The target is a bacterial type II toxin-antitoxin system HicA family toxin.

Target sequence: MNTERLLRKIKQGNVNNVALADLHRLLVGLGFDLARVRGSHHVYSHLECREIVNVQEVGGQAKPYQVRQIAHLIDRYNLELEA

Starting antibody Fv, with heavy (HC) and light (LC) chains each numbered sequentially: VH: EVQLQESGPSLVKPSQTLSLTCSVTGDVESVLLWSWIRKFPGNKLEYMGYIDLVDLIVYHPSLKSRISITRDTSKNQYYLQLNSVTTEDTATYYCASNQGEVWGAGTTVTVSS VL: DIVLTQSPATLSVTPGDSVSLSCRASQSIKGRLHWYQQKSHESPRLLIKYASTLESGIPSRFSGSGSGTDFTLSINSVETEDFGMYFCQQSHSLHRTFGGGTKLEIK

All structures and binding outcomes here are computational predictions, and none has been measured.

## Trial 1: HC L53F

Problem: The starting design is our template, the running best against which a replacement is judged. Its HC Leu53, in CDR-H2, rests against target Val37. What does L53F do?

Solution: The variant is a far poorer predicted binder, and the template stays. No reliable pose emerges, so there are no contacts to explain the loss.

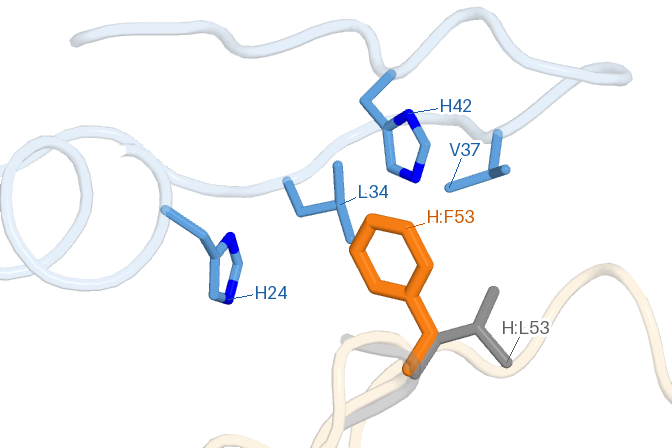
HC L53F overlaid on the template's pose, with the old side chain gray, the new one orange, and target His24, Leu34, Val37 and His42 blue. Only one of the repeated predictions is pictured each time, with dashes for its possible hydrogen bonds; a bond that most other predictions lack is treated as absent in the text.

## Trial 2: LC R32H

Problem: LC Arg32, in CDR-L1, lies against target Gly31, hydrogen bonds to its backbone and forms a salt bridge with target Asp33. How does R32H fare?

Solution: It is predicted to destabilize the complex and is dropped. Histidine still touches Gly31 but makes neither polar link, probably because it is shorter and mostly uncharged.

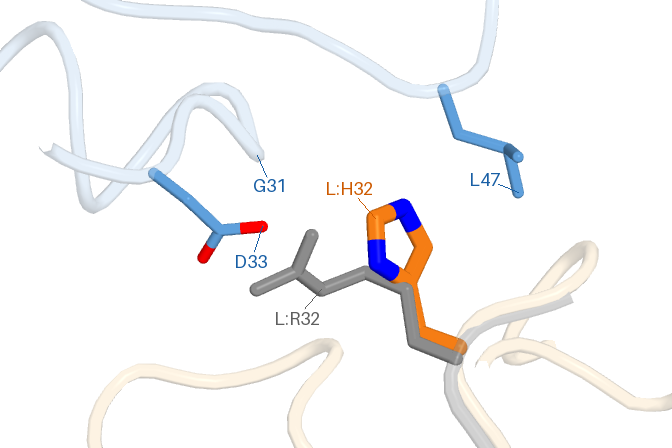
LC R32H beside target Gly31, Asp33 and Leu47.

## Trial 3: HC V54L

Problem: HC Val54, in CDR-H2, contacts Leu20 and His24 on a target helix. What comes of V54L?

Solution: This is a better predicted binder and becomes the template. Leu54 keeps His24 and trades Leu20 for His42 on a target strand, so the extra reach may let it span helix and strand. Elsewhere, LC His92 gains a hydrogen bond to target Glu82, which could also contribute.

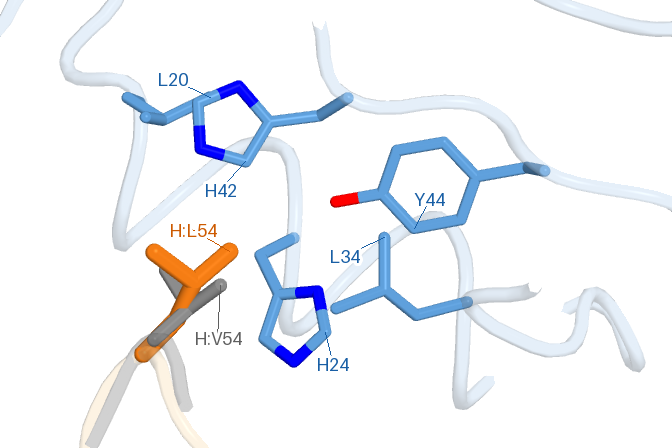
HC V54L among target Leu20, His24, Leu34, His42 and Tyr44.

## Trial 4: LC K30T

Problem: LC Lys30, in CDR-L1, leans on target Glu48 and forms a salt bridge with it. What is the effect of K30T?

Solution: The replacement is predicted to be harmless but no help, so Lys30 stays. Threonine hydrogen bonds to Glu48, while LC Arg32 moves its salt bridge from target Asp33 to Glu48. These new links may offset the lost ones.

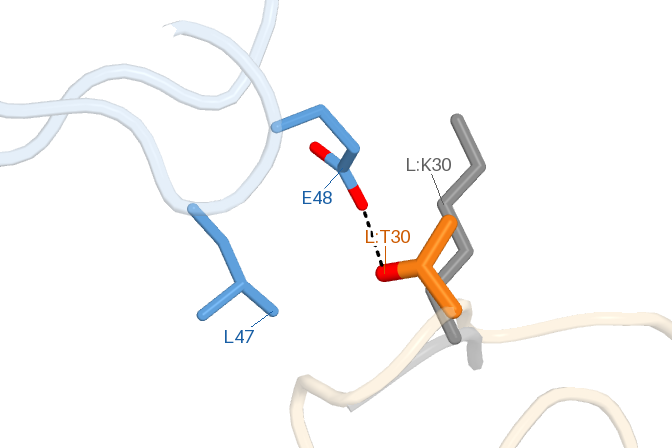
LC K30T near target Leu47 and Glu48.

## Trial 5: LC S93K

Problem: LC Ser93, in CDR-L3, only grazes target Ala83. Does S93K change the picture?

Solution: Predicted binding is about the same, and the template stands. Lysine also just brushes Ala83, and its charge apparently finds no steady partner.

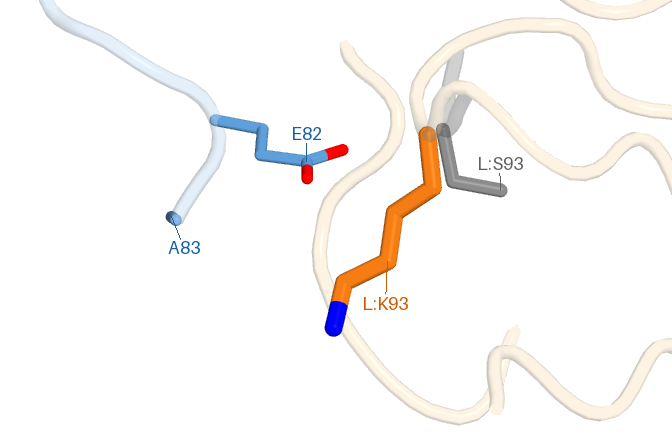
LC S93K near target Glu82 and Ala83.

## Trial 6: HC D52L

Problem: HC Asp52, in CDR-H2, sits against target His24 and hydrogen bonds to it. What happens with D52L?

Solution: The variant is far inferior by the score and is discarded. Leucine still touches His24, but its side chain cannot hydrogen bond. Neighboring contacts shift, and even a new bond from the HC Leu53 backbone to His24 does not compensate, suggesting that the aspartate's own interaction matters.

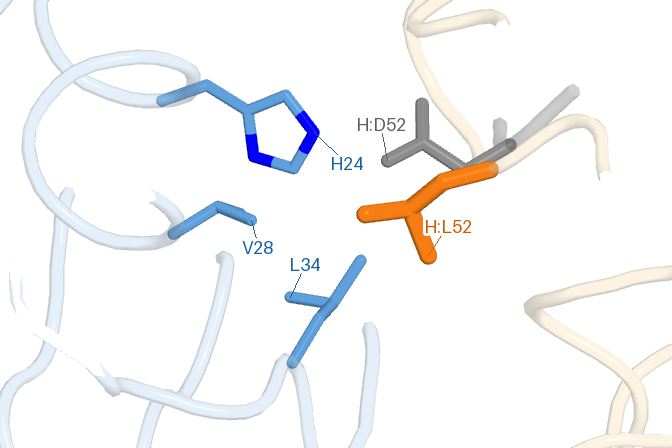
HC D52L with target His24, Val28 and Leu34.

## Trial 7: HC D52N

Problem: D52N swaps the same partner of target His24, HC Asp52, for an amide of similar shape. How does it compare?

Solution: It is predicted to be very harmful, and Asp52 stays. The model finds no dependable pose. Since leucine and asparagine both fare badly, the negatively charged carboxylate is probably what suits His24.

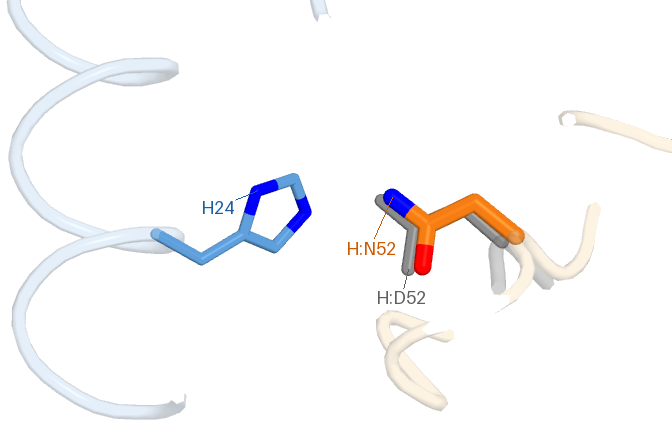
HC D52N beside target His24.

## Trial 8: LC Y50N

Problem: LC Tyr50, in CDR-L2, hydrogen bonds to target Asp33 and rests on target Leu47. What does Y50N do?

Solution: The complex is predicted to be about as stable, so the template is unchanged. Asparagine keeps the Leu47 contact without the hydrogen bond. That bond may add little, perhaps because LC Arg32 already pairs with Asp33.

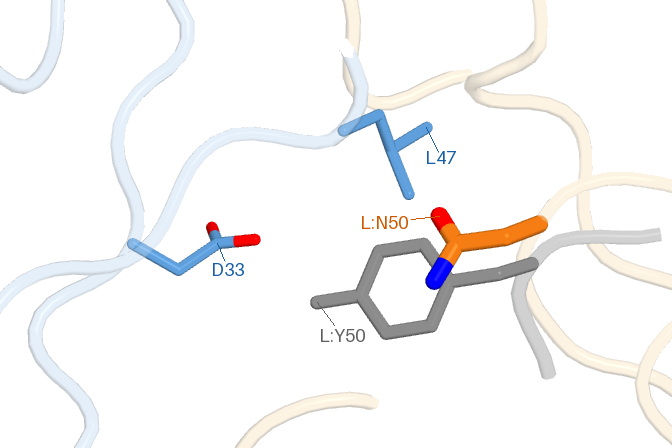
LC Y50N with target Asp33 and Leu47.

## Trial 9: LC K30N

Problem: Back at LC Lys30, with its salt bridge to target Glu48, what follows from K30N?

Solution: This is a poorer predicted binder and is set aside. Asparagine touches Glu48 but makes no polar link, and LC Arg32 does not step in as it does with threonine. Glu48 seems to need a polar partner, though not necessarily a lysine.

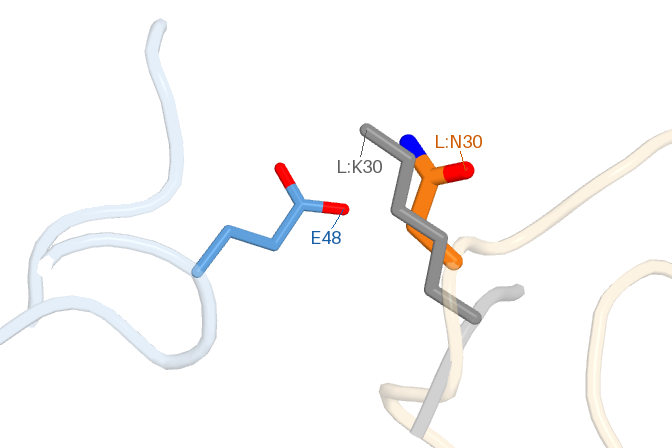
LC K30N beside target Glu48.

## Trial 10: LC L94F

Problem: LC Leu94, in CDR-L3, contacts Val28 on a target helix. How does L94F fare?

Solution: It is predicted to stabilize the complex and joins HC V54L in the template. Phe94 covers target Arg25 and Gly29 as well as Val28. Glycine has no side chain, which likely lets the broad ring lie close to the helix and bury more surface.

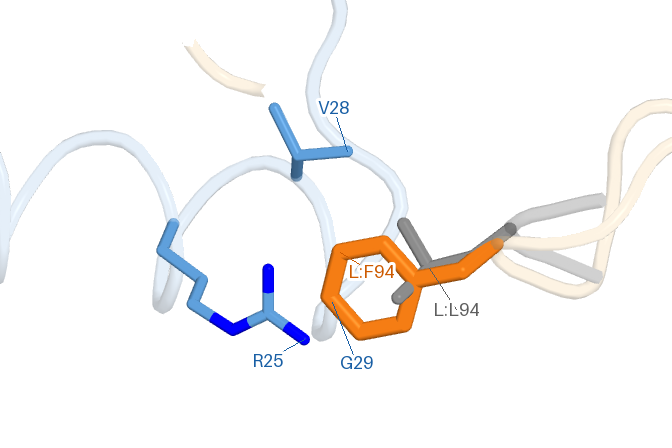
LC L94F with target Arg25, Val28 and Gly29.

## Trial 11: HC L53Y

Problem: HC Leu53 still rests against target Val37. What is the effect of L53Y?

Solution: The variant is level with the template by the score and is not adopted. Tyrosine touches target Leu34 as well as Val37, while LC Tyr50 loses target Leu47. A ring evidently fits here, at least in this template, so bulk alone does not explain the phenylalanine result.

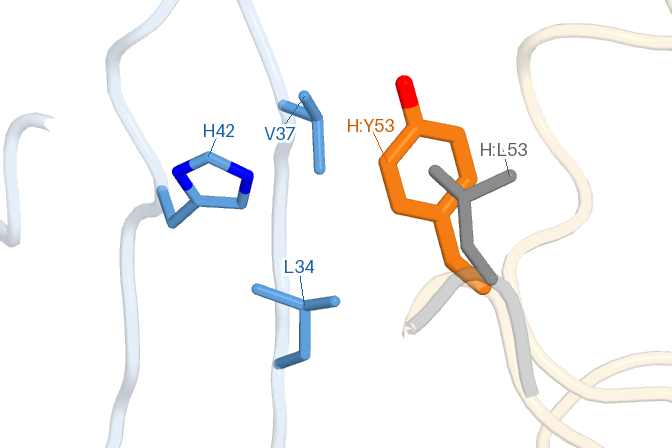
HC L53Y near target Leu34, Val37 and His42.

## Trial 12: HC L32D

Problem: HC Leu32, in CDR-H1, lies along the target strand at Leu34, Ala35 and Arg36. What comes of L32D?

Solution: The replacement is predicted to destabilize the complex greatly, so Leu32 stays. Aspartate makes only faint contact with those residues and no salt bridge to Arg36. This patch appears to favor nonpolar cover, despite the positive charge nearby.

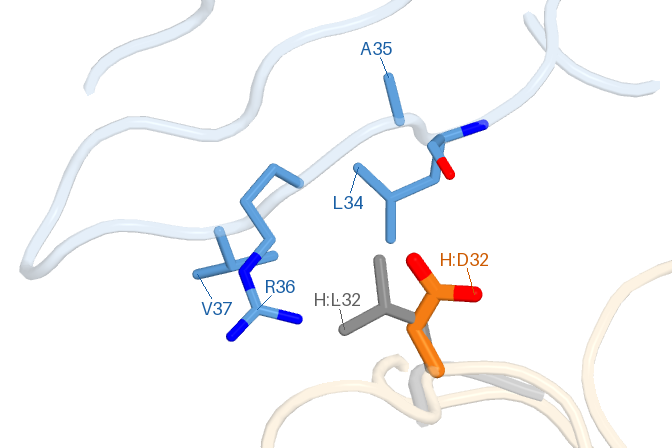
HC L32D alongside target Leu34, Ala35, Arg36 and Val37.

## Trial 13: LC S93R

Problem: In the current template, LC Ser93 has no consistent contact with the target. What happens with S93R?

Solution: The variant is superior by the score and becomes the template. Arg93 hydrogen bonds to the backbone of target Gly29, Leu30 and Glu80, nestles against Leu30, Gly31 and Glu82, and forms a salt bridge with Glu82.

Lysine makes no such links, so charge alone seems insufficient. Arginine's flat guanidinium group can donate hydrogen bonds in several directions, which probably suits this cluster of backbone oxygens. The neighboring LC Phe94, absent in the lysine trial, may also play a part.

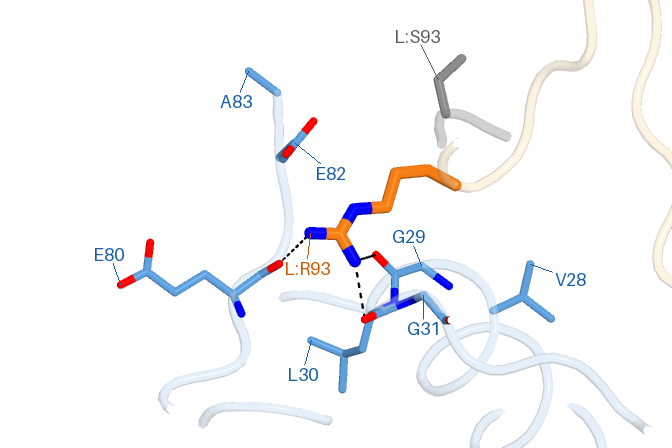
LC S93R among target Val28, Gly29, Leu30, Gly31, Glu80, Glu82 and Ala83.

## Trial 14: LC Y50T

Problem: LC Tyr50 hydrogen bonds to target Asp33 and touches target Leu47. How does Y50T compare?

Solution: Predicted binding hardly moves, and Tyr50 is retained. Like asparagine, threonine keeps only the Leu47 contact, again suggesting that the hydrogen bond is dispensable.

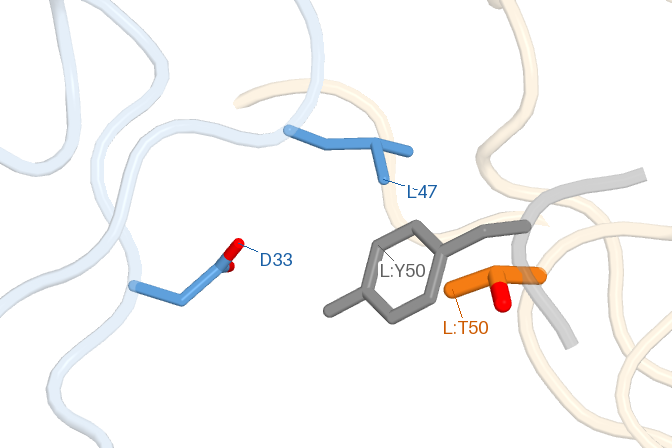
LC Y50T with target Asp33 and Leu47.

## Trial 15: HC L53M

Problem: What does L53M do at HC Leu53, where the contact is with target Val37?

Solution: It is predicted to be neutral and is not carried forward. Flexible methionine reaches target Leu34 as well as Val37, as tyrosine does, but that extra contact seems to be worth little.

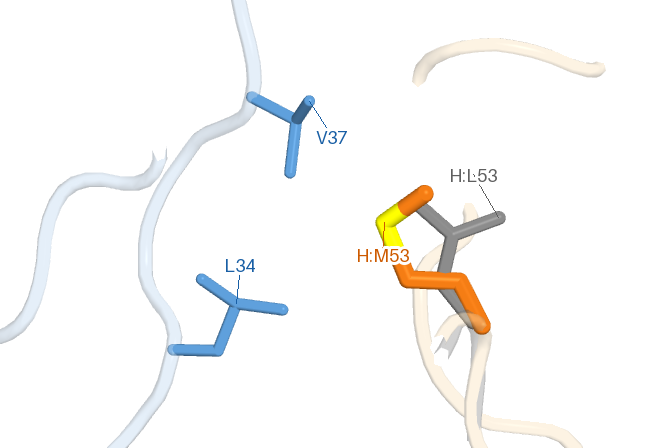
HC L53M near target Leu34 and Val37.

## Trial 16: LC Y50I

Problem: Y50I puts a nonpolar side chain in place of LC Tyr50, the partner of target Asp33 and Leu47. What is the result?

Solution: The variant is neither a better nor a poorer predicted binder, and the template stands. Isoleucine holds Leu47 and gives up Asp33. Polar and nonpolar side chains alike appear to serve here.

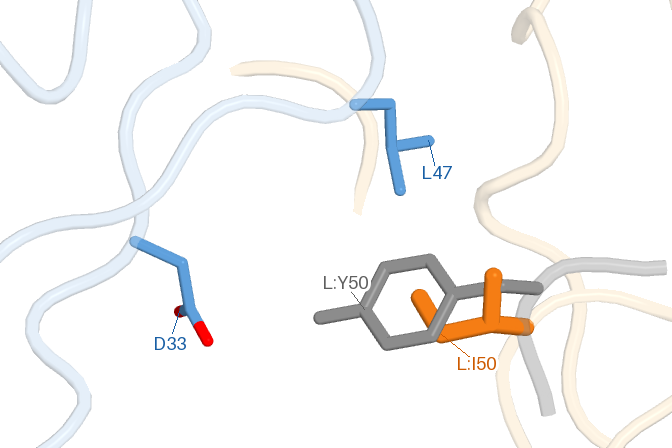
LC Y50I with target Asp33 and Leu47.

## What the target wants

The best design carries HC V54L, LC L94F and LC S93R, and is a far better predicted binder than the start, with a confidently modelled interface.

Its sequence: VH: EVQLQESGPSLVKPSQTLSLTCSVTGDVESVLLWSWIRKFPGNKLEYMGYIDLLDLIVYHPSLKSRISITRDTSKNQYYLQLNSVTTEDTATYYCASNQGEVWGAGTTVTVSS VL: DIVLTQSPATLSVTPGDSVSLSCRASQSIKGRLHWYQQKSHESPRLLIKYASTLESGIPSRFSGSGSGTDFTLSINSVETEDFGMYFCQQSHRFHRTFGGGTKLEIK

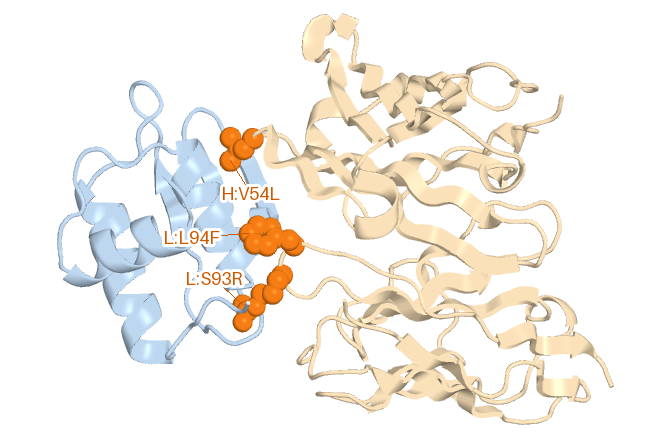
The whole final complex, with the target pale blue, the binder pale orange and side chains changed from the start as orange spheres.

The predictions favor nonpolar cover over the target's helix and strands: HC Leu32 on Leu34 and Arg36, HC Leu54 across Leu20, His24 and His42, and the LC Phe94 ring on Arg25, Val28 and Gly29. HC Leu56 also contacts the helix, but is untested.

They also favor specific polar partners: HC Asp52 for target His24, LC Arg32 for the Gly31 backbone and Asp33, and LC Arg93 for Glu82 and nearby backbone oxygens. At LC position 30, lysine or threonine can engage target Glu48. LC position 50 tolerates every replacement tried, and HC position 53 accepts leucine, tyrosine or methionine.

The predictions argue against removing the charge of HC Asp52, putting aspartate at HC position 32, histidine at LC position 32 or asparagine at LC position 30, and, for reasons that remain unclear, phenylalanine at HC position 53.